The target was the bacterial ribonuclease VapC.

Target sequence: MILDTNAVSALADGVASLEVAAARVDVFALPVIVIGEFRFGILRSRHRRRYESWLDRLVAVCNVLRLDEETAAHYSTLREELRAAGRPIPSNDAWIAALARQHDLPVLSRDAHFDEVTGLTRTSW

Starting binder: MKYSKKRQKALLDLFGKASLKKFLKAYDKAKAQGDPNADEKFDKAEDKRFDELKKVIKEEEENQ

Predicted complex (target, then binder):
Amino acid sequence: MILDTNAVSALADGVASLEVAAARVDVFALPVIVIGEFRFGILRSRHRRRYESWLDRLVAVCNVLRLDEETAAHYSTLREELRAAGRPIPSNDAWIAALARQHDLPVLSRDAHFDEVTGLTRTSW
Amino acid sequence: MKYSKKRQKALLDLFGKASLKKFLKAYDKAKAQGDPNADEKFDKAEDKRFDELKKVIKEEEENQ
Repeated sequence: MILDTNAVSALADGVASLEVAAARVDVFALPVIVIGEFRFGILRSRHRRRYESWLDRLVAVCNVLRLDEETAAHYSTLREELRAAGRPIPSNDAWIAALARQHDLPVLSRDAHFDEVTGLTRTSW
Repeated sequence: MKYSKKRQKALLDLFGKASLKKFLKAYDKAKAQGDPNADEKFDKAEDKRFDELKKVIKEEEENQ
């Protein structure tokens, strides 16, 4: 299961409904984009060092997903599908969706934008 | 790839049951009360919880 940025934040916050949803997951996959978004979000926190240490430990136990040329092909295809349907989504969500298609994985997210992507399964909490 | 159920539980215990936000609140309270050991207590508690996950991973690697 791919963790979106809001799922990582919910893990840090100890959201009980996320914990229940995540307990059924065999493997956590963590996109590099999500790591970057989360690291940016904590840069001005007075707890930045502790958040960074926590994230490093999460990264060490997750399957980290990088972007490659196959990802780029999925990205361009799904982005054109959404444009043609009149239902564009934010660029970072499109990259995460491209990884989900590439790896045939569901996305753990509260962001309903992923529901616009045909064949992609979103799990929420 | 699949995590063992033992590994999944150890992982979720680290990130779900004892949330980072809860530990940060305790840290802030300790600092506000002037506890000179607040940083050390936070680091030790986090390290102790992670030691269980490392132990589970090591046991699985030794049994492969």

All structures and binding outcomes here were predicted by computation, and none was measured.

Swapping in F15→K/L20→D left a far weaker predicted binder than the starting design, the initial baseline. F15, in helix 1, had packed against target L11, W54 and L58. L20, in helix 2, had rested on target A12, Y51 and W54, with a backbone hydrogen bond to A12. The mutant could not be placed reliably, probably because these largely nonpolar surfaces offer little to compensate for burying a charge, although the two mutations were not separated.

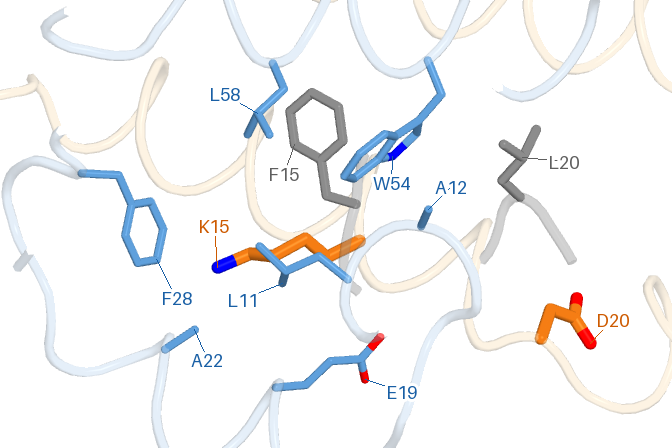
F15→K/L20→D, with old side chains in gray, new ones in orange, and target residues including L11, A12, W54 and L58 in blue. In every panel, a dashed line is a polar contact in that particular model; some don't hold up in repeat predictions, and the text doesn't count them.

With L11→I, in binder helix 1, predicted binding stayed about level. Isoleucine kept the leucine's contact with target F28 and also reached target V61, while binder D43 gained a salt bridge to target R49. The site seemed to accept either aliphatic shape, but the added contacts brought no clear benefit, and leucine was retained.

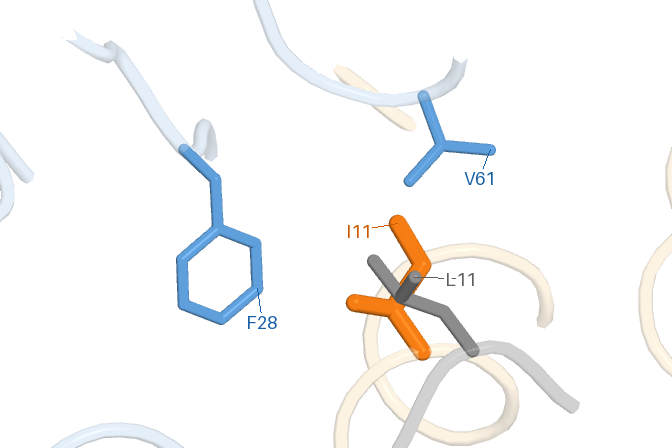
Binder L11→I beside target F28 and V61.

In modelled binding, the K21→N/D28→L design was severely impaired. Both positions lay in helix 2, where K21 had touched target D13 and shared a backbone hydrogen bond with target A12. D28 had formed a salt bridge with target R46 and a hydrogen bond with target H47. No dependable complex emerged. Leucine cannot replace those polar bonds, and asparagine removes a positive charge beside an acid, so either mutation could have contributed.

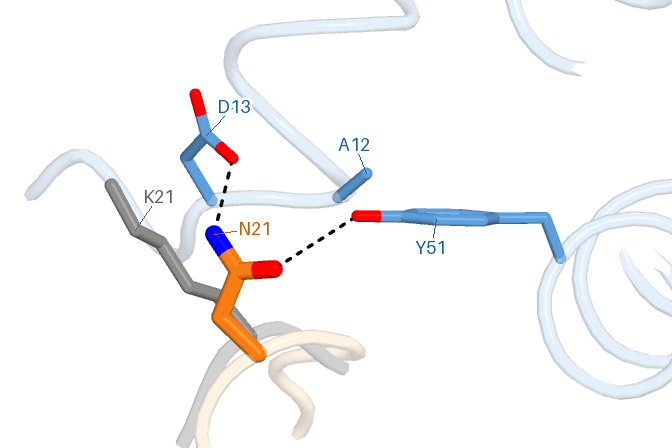
K21→N with target A12, D13 and Y51.

Introducing K17→W made the binder much weaker in the prediction. This helix 1 lysine had only grazed target E19, yet the mutant had no convincing bound arrangement. So faint a contact did not explain the loss, though the bulky ring may have disturbed the binder near the turn into helix 2.

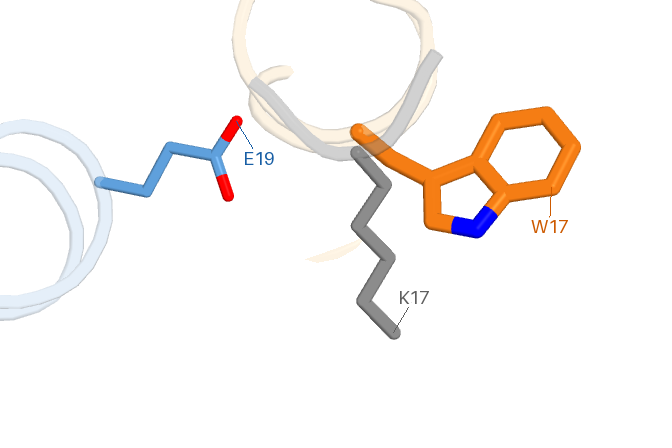
K17→W near target E19.

For G16→K/D47→P, computed binding went down. In helix 1, lysine packed against target E19, which glycine had scarcely reached. In helix 3, proline still touched target R57 but could not keep the aspartate's salt bridge. Binder F15 also shifted from target W54 and L58 toward target L18, A22 and F28. The lost charge pair, a proline-strained helix or the displaced F15 could each have mattered.

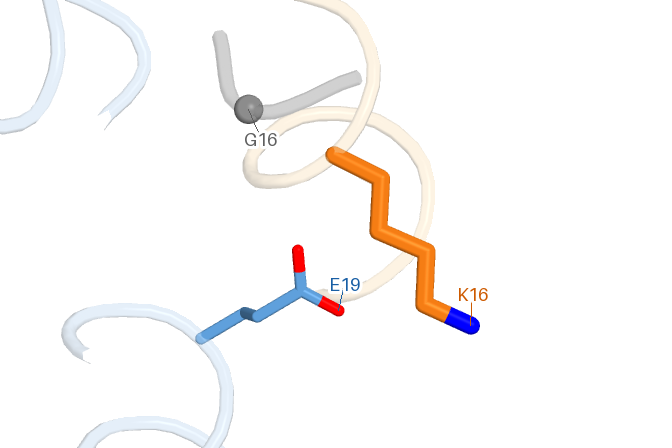
G16→K beside target E19.

As a predicted binder, the Y3→R/F50→E design was greatly impaired. Y3, in the N-terminal loop, had lain against target D26 and V27 and hydrogen-bonded to the backbones of target D26 and V61. F50, in helix 3, had packed against target R57. Each new charge might have paired with an opposite one on the target, but no trustworthy pose resulted, suggesting that charge matching could not replace the lost aromatic packing.

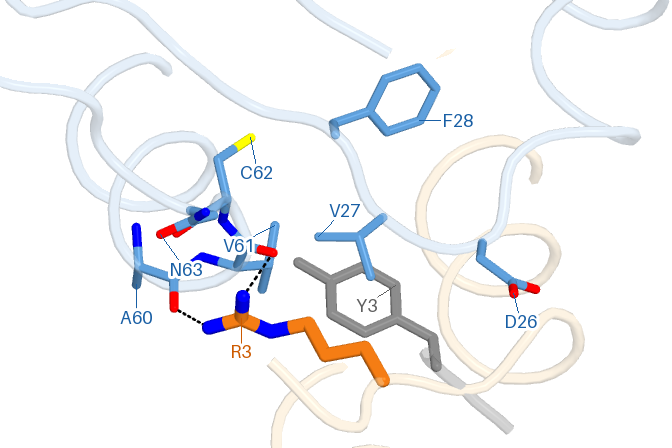
Y3→R with target residues including D26, V27, F28 and V61.

Substituting Y3→N alone gave a weaker predicted binder. Asparagine stayed against target D26 but lost the tyrosine's hydrogen bonds and its contact with target V27. Binder R7 gained a hydrogen bond to the target backbone while binder Q8 lost one, and binder F15 traded target W54 for F28. The smaller residue apparently let helix 1 settle differently, and the starting design remained the baseline.

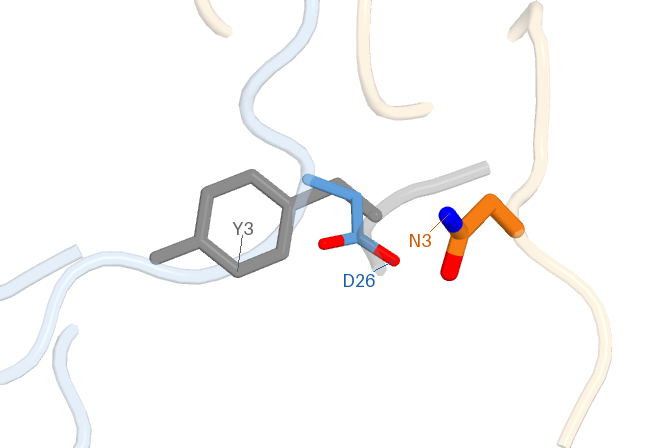
Y3→N at target D26, with the old binder laid onto the new pose.

With E46→M, predicted binding went up. The helix 3 glutamate had packed against target R57 and formed a salt bridge with it. Methionine gave up the bridge, kept the packing and reached target W54, so a flexible nonpolar chain probably suited this spot beside the indole ring better. Farther off, binder Y3 moved from target V27 and V61 toward R24, and binder R7 engaged target D26. This design became the baseline.

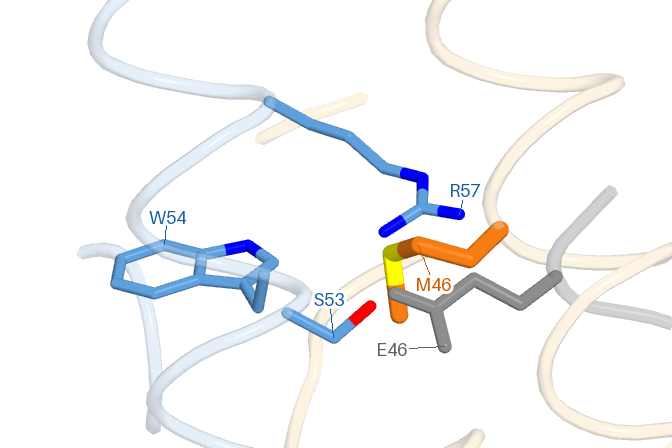
E46→M with target S53, W54 and R57.

Binding-wise, the I57→D design was predicted to be impaired relative to that new baseline. The helix 3 isoleucine had leaned on target V61, whereas aspartate made no lasting contact. Binder Y3 and Q8 also lost interactions with target R24. A short, charged side chain was presumably a poor partner for the nonpolar valine.

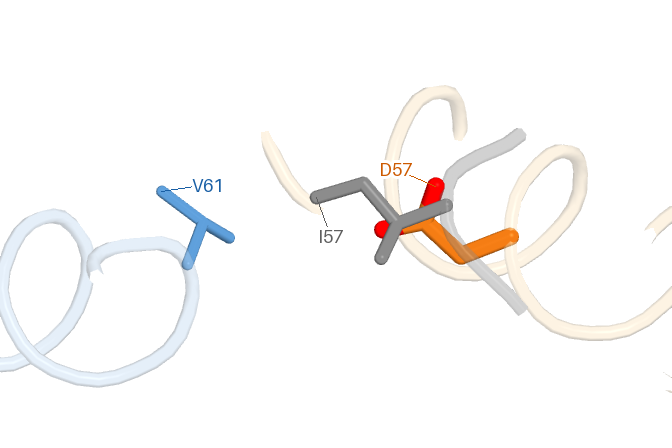
I57→D near target V61.

Swapping in Y3→N/L11→I left the binder weaker in the model. Position 3 packed against target D26 instead of R24, while position 11 kept target F28 and exchanged D26 for A22. Binder Q8 lost its hold on target R24, although binder F15 gained target L58. The result resembled that of Y3→N alone, but neither mutation was isolated on this baseline.

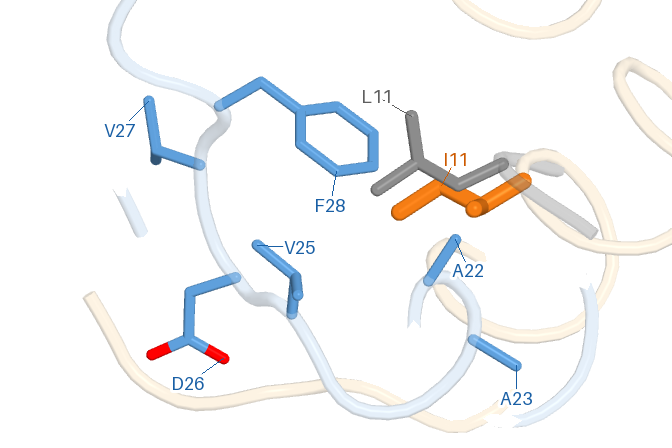
Binder L11→I with target residues including A22, D26 and F28.

On making L20→Y, computed binding fell sharply. Tyrosine preserved the backbone hydrogen bond to target A12 and the packing against target A12, Y51 and W54, and even added target R50. Elsewhere, binder F23 reached target W54, but binder R7 and Q8 lost packing against target D26 and R24, respectively. These contacts did not readily explain so large a drop. The larger, more polar ring may have fitted poorly where leucine had sat.

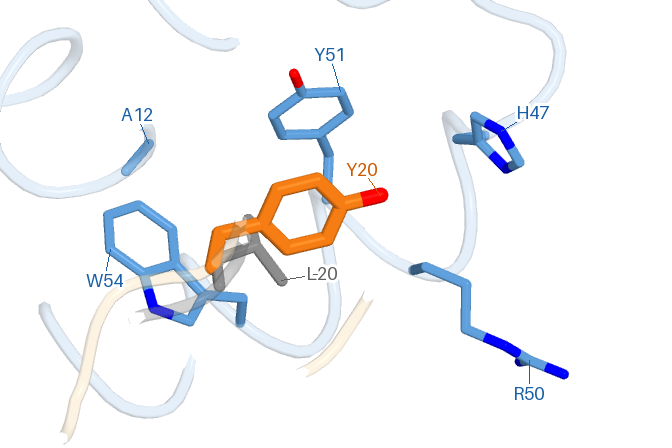
L20→Y among target A12, H47, R50, Y51 and W54.

In expected binding, the Y3→N/E60→D design was impaired. Position 60, in helix 3, had no stable target contact with either acid. Asparagine hydrogen-bonded to the backbone of target V25 and touched target D26, but neither it nor binder Q8 held target R24 any longer. The visible changes clustered near the binder's N-terminus, though aspartate's lower helix propensity could also have played a part.

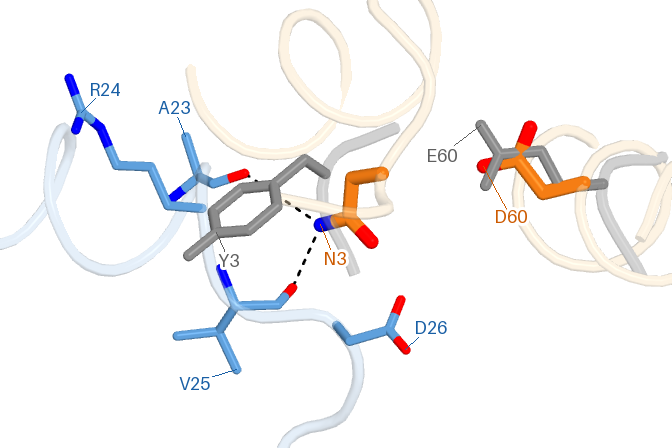
Y3→N/E60→D and target A23 through D26, with the old binder superimposed on the new pose.

Introducing M1→V/Y27→F produced a weaker predicted binder. Residue 1 only brushed the target in either form, and phenylalanine in helix 2 kept the tyrosine's packing against target H47 and R50. Binder Y3 moved from target R24 back to V27, and binder R7 let go of target D26. The mutated residues' own contacts explained little, and the cost could have come from this rearrangement or the missing hydroxyl.

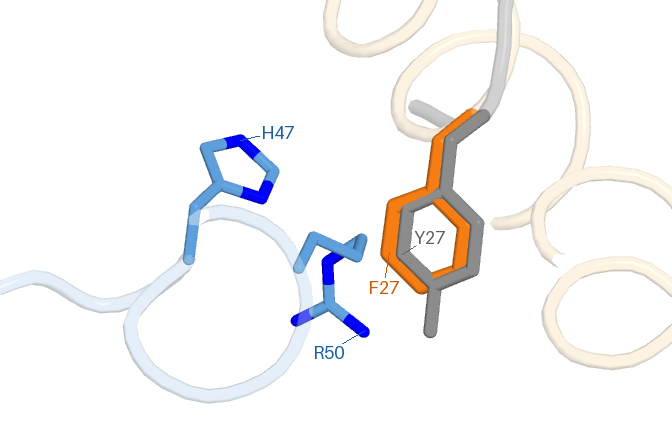
Y27→F beside target H47 and R50.

With Y3→N/F23→Q, predicted binding rose. Asparagine hydrogen-bonded to the backbones of target A23 and V25, while position 23, in binder helix 2, had no persistent target contact before or after. Binder L11 moved from target D26 to A23, binder F15 gained target L58, and binder Q8 released target R24. Since the earlier designs containing Y3→N had all fared worse, glutamine may have helped indirectly by changing how the helices sat. F23→Q was never tried alone, however, so the gain belonged to the pair, and both joined E46→M in the baseline.

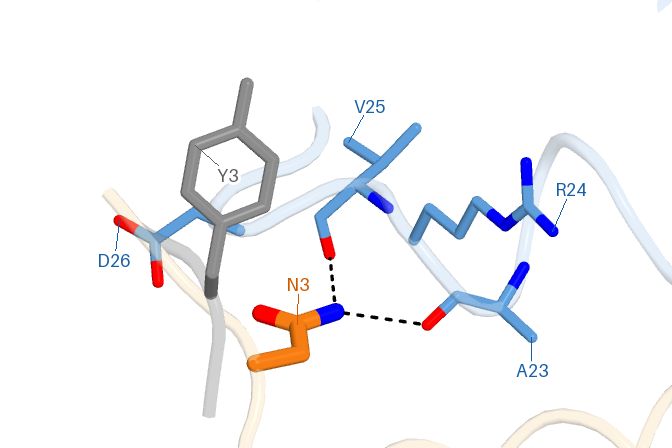
Y3→N with target A23, R24, V25 and D26, the old binder overlaid on the new pose.

As modelled, the F42→Y/F50→V design was badly impaired in binding. In helix 3, F42 had rested on target R50, and F50 had by then spanned target W54, R57, L58 and V61. The mutant found no reliable placement. Valine was probably too small to cover that patch, but an effect of the added hydroxyl at position 42 could not be excluded.

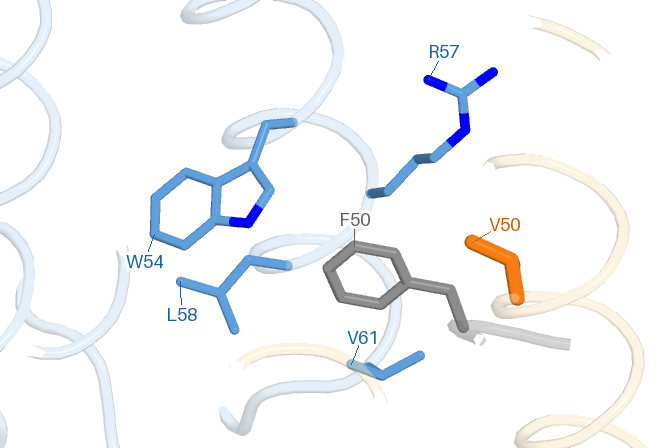
F50→V with target W54, R57, L58 and V61.

Swapping in L24→M left an about equally good predicted binder. Methionine lay against target H47, R50 and Y51 just as the helix 2 leucine had, suggesting that either medium-sized nonpolar chain served. The mutation was not carried forward.

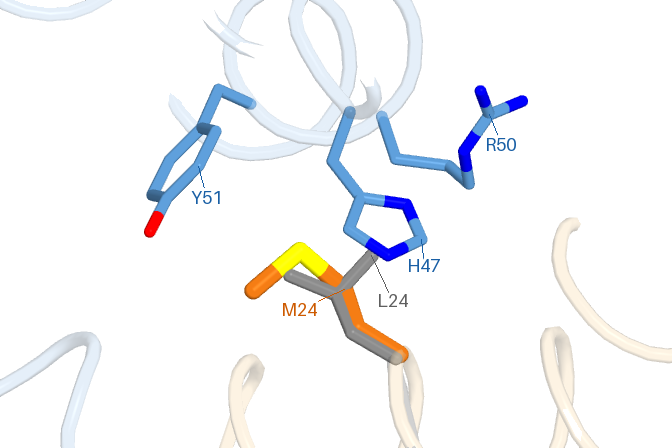
L24→M with target H47, R50 and Y51.

The best design overall carried Y3→N/F23→Q/E46→M. It had a confidently modelled interface and was predicted to bind far better than the starting design.

Final binder: MKNSKKRQKALLDLFGKASLKKQLKAYDKAKAQGDPNADEKFDKAMDKRFDELKKVIKEEEENQ

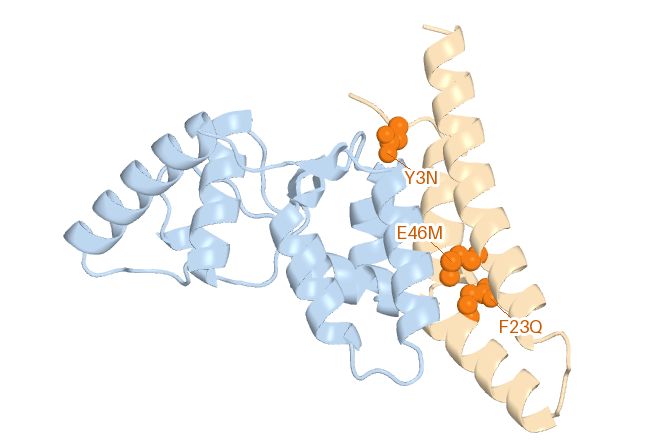
The final complex, with the target in pale blue, the binder in pale orange and the side chains changed from the start as orange spheres.

Taken together, the predictions favored a binder that covered the target's nonpolar surface around W54. That meant phenylalanine at binder position 15, against target L11, F28 and L58; leucine at 20, against target A12, Y51 and W54; methionine at 46, against target W54 and R57; and phenylalanine at 50, reaching from target W54 to V61. Single mutations supported the choices at 20 and 46, and isoleucine over aspartate at 57, whereas the case for 15 and 50 rested on contacts and paired mutations. Binder positions 11 and 24 tolerated similar nonpolar replacements.

Around that core, the favored design kept polar partners: binder D28 for target R46 and H47, binder D47 for target R57, binder R7 for target D26, and backbone hydrogen bonds from binder L20 and K21 to target A12. The rings of binder Y27 and F42 lay against target R50. Asparagine at binder position 3 was favored only alongside glutamine at 23. The predictions argued against tyrosine at 20 and tryptophan at 17 and, less directly, against charges at 15, 20 or 50, a small residue at 50, proline at 47 and loss of the acid at 28.